Interviewer: The target is a WXG100 family type VII secretion target from Williamsia, with this sequence: MSADGLIVYNTAQLTGLLEEISSKMNQFNQLNNEMEGIRRQIEQSWDPQSEASAAFRTVHQKWTNDVTEIQGVLAQIIRAATDGQGNMSDTERAVARTFNA

The starting minibinder is: MERLKRILIEMGAVLIKIIKEYKGHRTLVRLSKELLAKVAEAYKIVSEMGEILRKIAKHLGVPHN

Modelled complex:
């Protein structure tokens, strides 16, 4: 029993988790689109030179930058894991990046 | 995911300030409240994605202790 504490979960469990994260990624992307729509309504309905509009625009830019990075990293995780377990180092690094991004 | 969570908290704080400071601006307040609700939903989704990623990390590199 040479790997009792390191029993690698079978491909079905990993595939299930990857499907779950893909589903959440899709929900996240749709929600981000809805948030963008509301942001545009704020800009159309209100003076874009106001202090409140400027403050929100600053935070939204931070959000947009990090979302783009996370979407890329999540795609990388899914691709590396789908290529099989031979890419564990790449997948592991990409997962670690999501916790820091 | 933690960075996204922090940004969502910051976004919520800005929206709360807008709602308080611009009470008389009905359109801005309504839209700000709608966006705040979406920020709360986003926080939940990011938290759920973080949980799934922790499970994936465990699957891929669980130390034996």
């Amino acid at each position: 029993m040479s790997a009792d504490g390191l029993i690698v979960y079978n491909t079905a469990q990993l595939t299930g988790l990857l499907e779950e994260i893909s589903s959440k990624m899709n929900q996240f992307n749709q929600l981000n689109n809805e948030m963008e729509g509301i942001r545009r309504q704020i800009e159309q309905s209100w003076d874009p030179q106001s202090e409140a509009s400027a403050a929100f625009r600053t935070v939204h830019q931070k959000w947009t930058n990090d979302v783009t990075e996370i979407q890329g990293v999540l795609a990388q995780i899914i691709r590396a894991a789908t290529d099989g377990q031979g890419n564990m180092s790449d997948t592991e690094r990409a997962v670690a990046r999501t916790f820091n991004a | 995911m933690e960075r996204l969570k922090r940004i969502l908290i910051e976004m919520g704080a800005v929206l709360i300030k807008i709602i308080k400071e611009y009470k008389g601006h009905r359109t801005l307040v309504r839209l700000s409240k709608e966006l705040l609700a979406k920020v709360a939903e986003a926080y939940k989704i990011v938290s759920e994605m973080g949980e799934i990623l922790r499970k994936i990390a465990k699957h891929l590199g669980v130390p034996h202790n």

Designer: Every structure and every change in binding described here is a computed prediction, not a measurement.

Interviewer: The first step puts leucine in place of the binder's His25, a loop residue that only grazes the target's Ser45 and Trp46. Does the variant hold on more tightly?

Designer: Seemingly not; its predicted grip stays similar. The leucine finds no lasting contact, and the histidine probably has little to lose. The starting design remains the parent, the best so far, on which the next replacement is made.

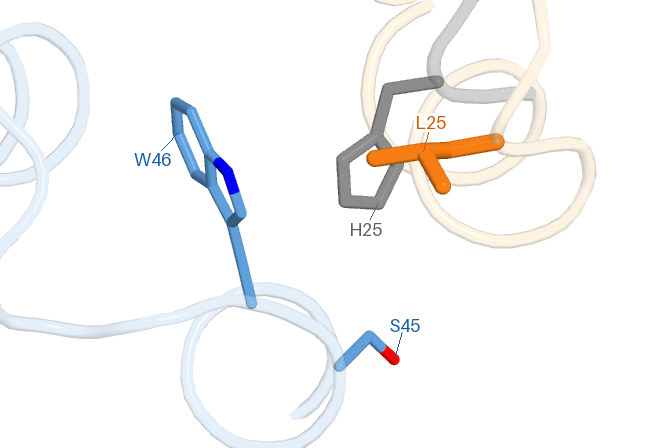
Leucine (orange) in place of the binder's His25 (gray), with the target's Ser45 and Trp46 (blue). These views use one predicted model apiece and draw its polar contacts as dashes; the description keeps to bonds found in a majority of the models.

Interviewer: Take glycine in place of Ile45, which lies in the binder's second helix against the target's Gln27 and Phe28. Does binding drop?

Designer: Yes, predicted binding drops sharply, and the binder has no reliable placement on the target. Glycine removes the hydrophobic side chain covering Phe28 and tends to destabilize helices; either could be responsible. Ile45 stays.

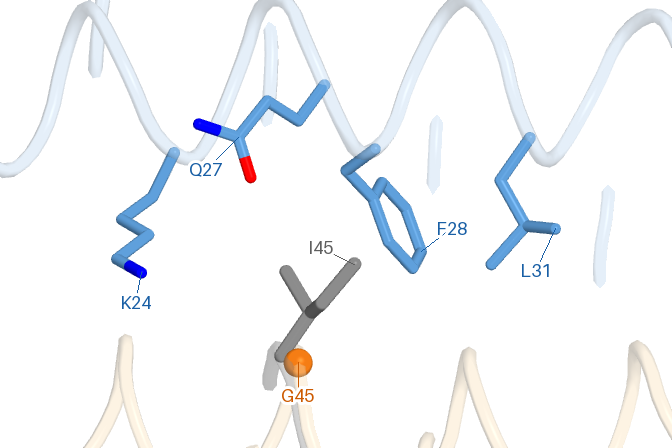
Glycine in place of Ile45, with the target's Lys24, Gln27, Phe28 and Leu31.

Interviewer: The binder's Met1 rests on the target's Ile70 and makes a backbone hydrogen bond with its Thr98. Is alanine in place of Met1 harmful or helpful?

Designer: Very harmful, by the prediction, which no longer settles on a convincing complex. Alanine can make the same backbone bond, so the likelier loss is methionine's long reach to Ile70. The parent keeps Met1.

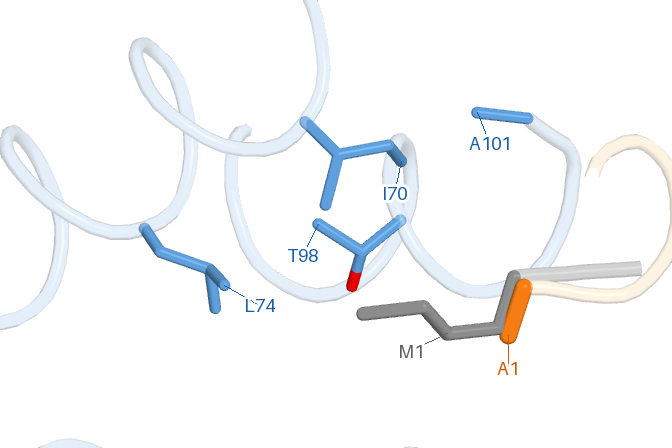
Alanine in place of Met1, with the target's Ile70, Leu74, Thr98 and Ala101.

Interviewer: Ala42, in the second helix, just brushes the target's Leu31, Met35 and Trp63. Does serine in place of Ala42 make a stronger partner than the parent?

Designer: No, a far weaker one is predicted, with no dependable binding arrangement, so alanine stays. Such light contacts hardly explain the loss. Possibly the hydroxyl is poorly tolerated among nonpolar neighbors, and serine also favors helices less.

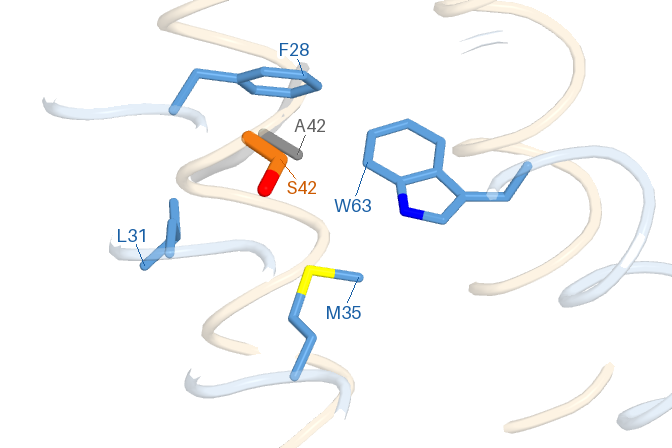
Serine in place of Ala42, with the target's Phe28, Leu31, Met35 and Trp63.

Interviewer: Further along that helix, Leu53 nestles against the target's Ile21, Leu74 and Thr98. With glutamine in place of Leu53, is the hold tighter?

Designer: Seemingly not; the modelled grip loosens. Glutamine leaves those neighbors for the target's Phe99, and the binder's Tyr22 loses the target's Ala52, although new packing appears elsewhere. A polar amide is probably a poor match for this largely hydrophobic site. The replacement is dropped.

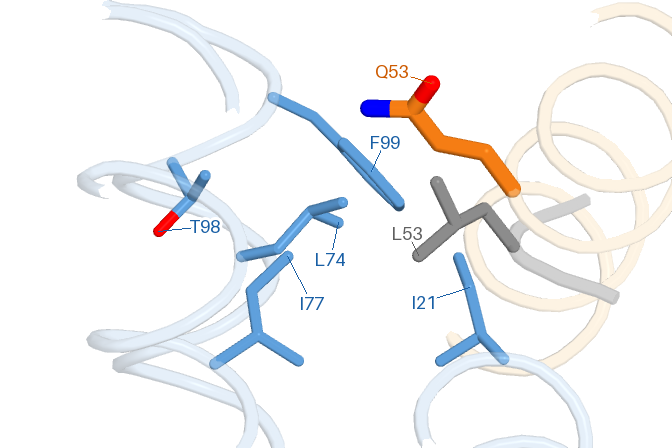
Glutamine in place of Leu53, with the target's Ile21, Leu74, Ile77, Thr98 and Phe99.

Interviewer: Now judge tyrosine in place of Leu53, facing those same neighbors. Does binding fall?

Designer: Yes, it is predicted to fall steeply, and the binder's position becomes uncertain. The rigid ring may be too bulky. Together with glutamine, this suggests a site suited to a nonpolar side chain of about leucine's size, so Leu53 remains.

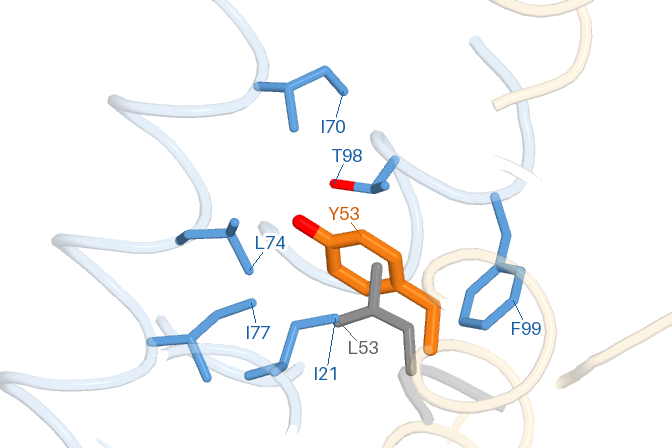
Tyrosine in place of Leu53, with target residues including Ile21, Leu74, Thr98 and Phe99.

Interviewer: In the first helix, Ile7 lies against the target's Lys62, Trp63 and Asp66. Does leucine in place of Ile7 harm or help the complex?

Designer: Neither; it is computed to be roughly neutral. Leucine meets the same residues, presumably because its size and character are so similar. Some contacts elsewhere lapse, including the salt bridge from the binder's Glu10 to Lys62, without evident cost. The parent is unchanged.

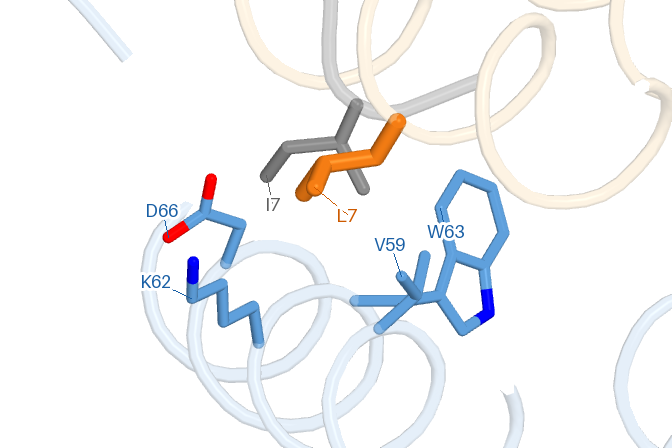
Leucine in place of Ile7, with the target's Val59, Lys62, Trp63 and Asp66.

Interviewer: Back at the loop that skims the target's Ser45 and Trp46, would valine in place of His25 give a stronger partner?

Designer: No, an equivalent one is expected. Like leucine, valine makes no persistent contact, so a hydrophobic group here seems to have nothing to settle against. Histidine stays.

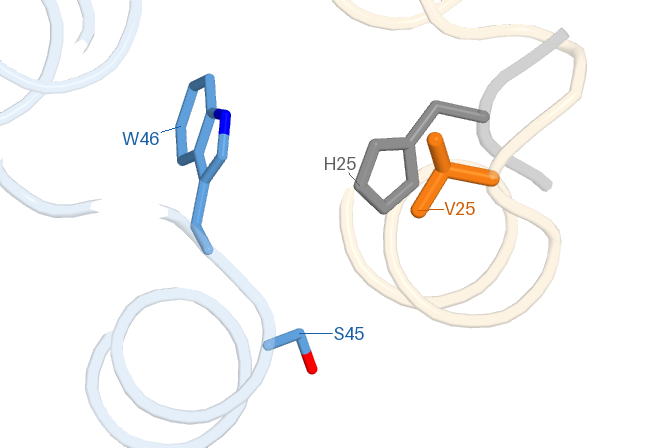
Valine in place of His25, with the target's Ser45 and Trp46.

Interviewer: Near the end of the second helix, His59 touches the target's Leu14. Does glutamate in place of His59 tighten the hold?

Designer: Seemingly yes; the predicted grip is firmer, and this variant becomes the parent. Glutamate keeps Leu14 and also reaches the target's Gln13, while the binder's Leu60 shifts from the target's Met88 to its Tyr9. A flexible polar side chain may suit Gln13's amide, though the neighboring shift could also contribute.

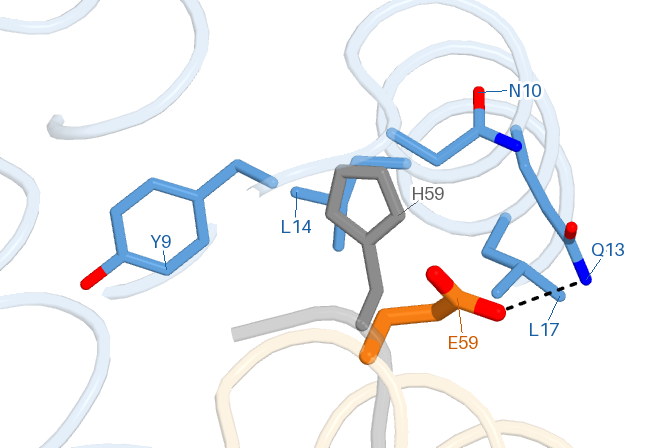
Glutamate in place of His59, with the target's Tyr9, Asn10, Gln13, Leu14 and Leu17.

Interviewer: On that parent, take tyrosine in place of Leu35, a second-helix residue lying against the target's Met35, Ile38, Ile42 and Phe56. Does binding drop?

Designer: No, predicted binding climbs. Tyrosine retains those neighbors, adds packing with the target's Arg39 and hydrogen-bonds to its His60. The ring probably fills the hydrophobic site more fully while its hydroxyl finds a polar partner. The binder's Glu59 loses Leu14, but the new parent carries both Tyr35 and Glu59.

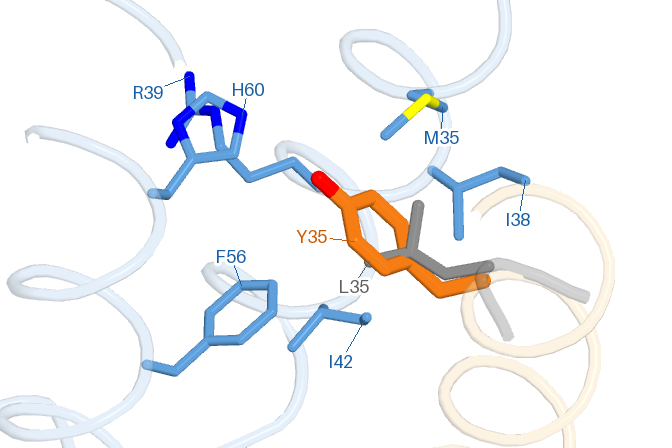
Tyrosine in place of Leu35, with the target's Met35, Ile38, Arg39, Ile42, Phe56 and His60.

Interviewer: Arg26, at the start of the second helix, has no regular contact with the target. Is glutamate in place of Arg26 harmful or helpful?

Designer: Neither, according to the prediction. Glutamate also stays clear of the target, which is probably why reversing the charge matters so little. Arginine is retained.

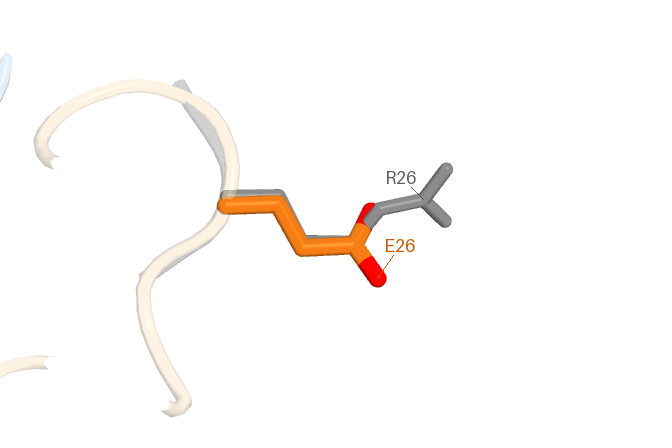
Glutamate in place of Arg26, with no target residue close enough to be drawn.

Interviewer: In the current parent, Ile18 of the first helix leans on the target's Trp46. Does valine in place of Ile18 make a stronger partner?

Designer: No, a comparable one in the model. Valine still reaches Trp46, so isoleucine's extra carbon appears dispensable. With nothing gained, Ile18 stays.

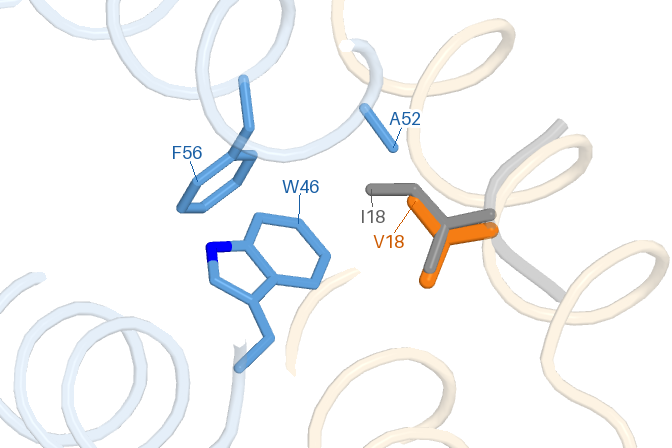
Valine in place of Ile18, with the target's Trp46, Ala52 and Phe56.

Interviewer: Leu60, closing the second helix, now contacts the target's Tyr9, Leu14 and Glu92. Does tryptophan in place of Leu60 hold on more tightly?

Designer: Seemingly not; the predicted grip loosens greatly. Tryptophan keeps Leu14 but trades the others for the target's Ala81, Met88 and Thr91, and the binder's Val62 loses the target's Ala96. The large ring probably cannot fit where leucine sits and disturbs this end of the interface. Leucine stays.

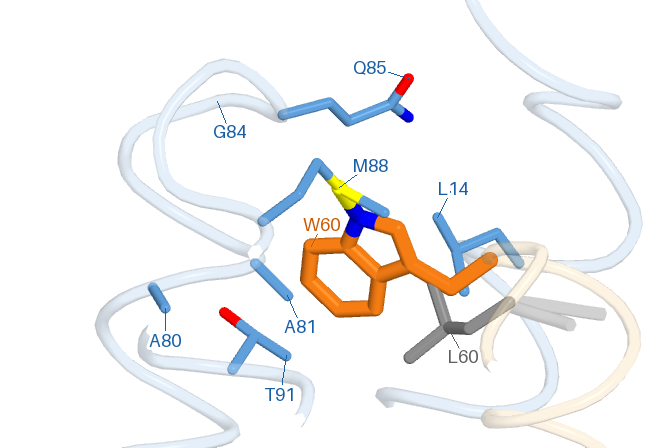
Tryptophan in place of Leu60, with target residues including Leu14, Ala81, Met88 and Thr91.

Interviewer: Met49, also in the second helix, fits against the target's Ile21, Lys24 and Phe28. With tryptophan in place of Met49, does binding decline?

Designer: Yes, a large decline is predicted. Tryptophan picks up the target's Met25 and Leu74 but loses Ile21. The binder's Val46 also parts from Phe28, and its Ile56 from Ile21, which suggests that the bulk pries neighboring residues away. Methionine is kept.

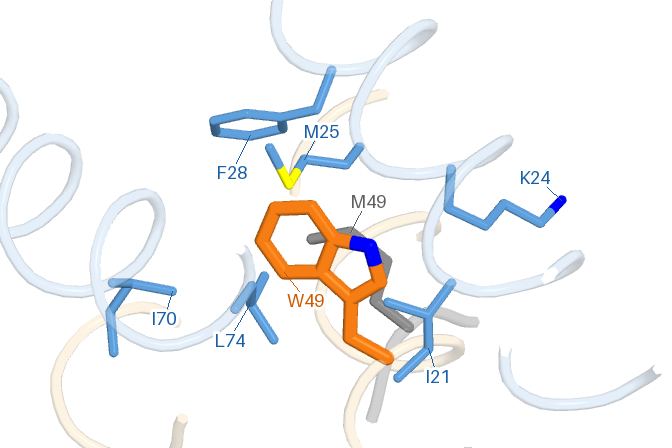
Tryptophan in place of Met49, with target residues including Ile21, Lys24, Met25, Phe28 and Leu74.

Interviewer: Is asparagine in place of Met49, at that same site, harmful or helpful?

Designer: Strongly harmful in the prediction. Asparagine only skims the target's Ile21 and Lys24 and no longer engages its Phe28, while the binder's Ile56 again loses Ile21. It is probably too short and polar, where tryptophan is too large. The long, flexible methionine remains.

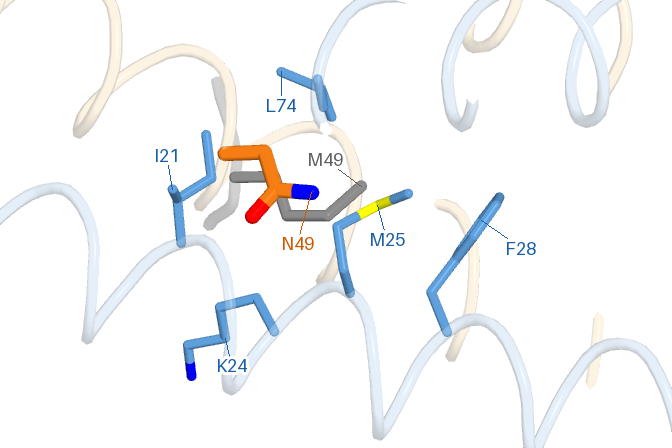
Asparagine in place of Met49, with the target's Ile21, Lys24, Met25, Phe28 and Leu74.

Interviewer: In this parent, His25 rests on the target's Ser45 and hydrogen-bonds to its backbone. Does asparagine in place of His25 offer a stronger partner?

Designer: No, the prediction rates them about equal, and histidine stays. Asparagine preserves the hydrogen bond. Since leucine and valine are also neutral on the starting design, this position probably contributes little whatever its polarity.

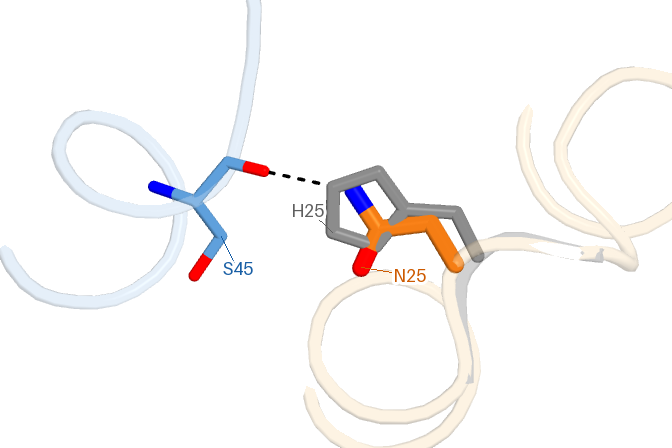
Asparagine in place of His25, with the target's Ser45.

Interviewer: Glu41, in the second helix, touches the target's Leu31. Does leucine in place of Glu41 give a tighter hold?

Designer: Seemingly not; the computed grip weakens, so glutamate stays. Leucine still touches Leu31 and gains nothing, and the contacts do not explain the loss. Perhaps the position is exposed enough to prefer a charged side chain.

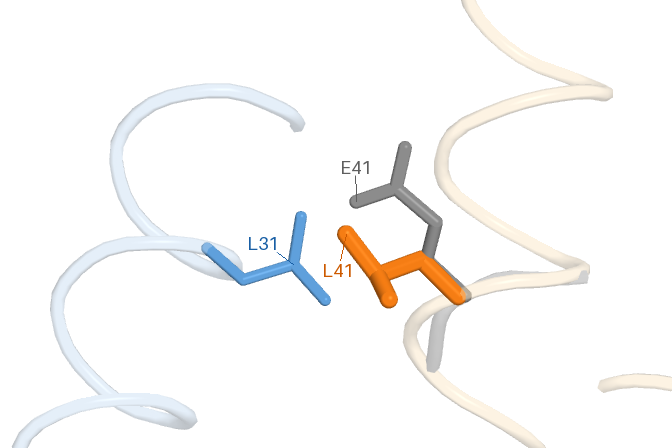
Leucine in place of Glu41, with the target's Leu31.

Interviewer: Which design comes out best overall?

Designer: The one with glutamate in place of His59 and tyrosine in place of Leu35. It is predicted to bind far better than the starting design, with a confidently modelled interface in which Glu59 hydrogen-bonds to the target's Gln13. Its sequence is: MERLKRILIEMGAVLIKIIKEYKGHRTLVRLSKEYLAKVAEAYKIVSEMGEILRKIAKELGVPHN

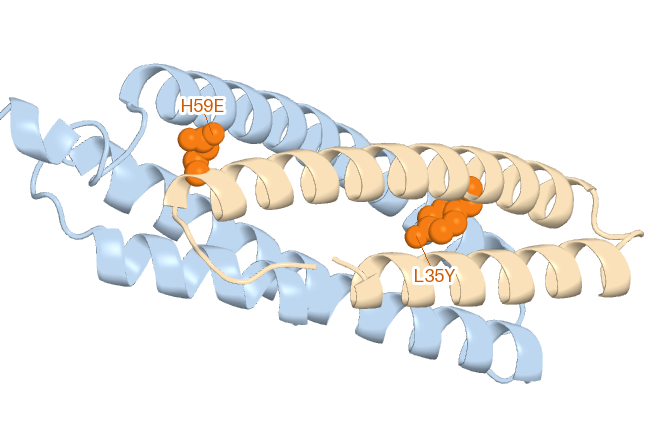
The final complex, with the target in pale blue, the binder in pale orange and the side chains that differ from the start as orange spheres.

Interviewer: What does this target want from a binder?

Designer: The predictions favor closely fitted nonpolar side chains along the second helix: Ile45 on the target's Phe28, Met49 on its Ile21 and Phe28, Leu53 on its Ile21 and Leu74, and Leu60 on its Leu14. They also favor a small nonpolar residue at binder position 42 and methionine at position 1, reaching the target's Ile70. The first helix covers the target's Phe56, Val59 and Trp63, and tolerates similar aliphatic residues at positions 7 and 18.

The predicted gains come from side chains that can pack and also meet a polar partner: Tyr35 with the target's His60, and Glu59 with its Gln13. Binder positions 25 and 26 appear permissive. The predictions argue against large rings at binder positions 49, 53 and 60, polar residues at 42, 49 and 53, trimming the side chain at 1 or 45, and leucine in place of Glu41.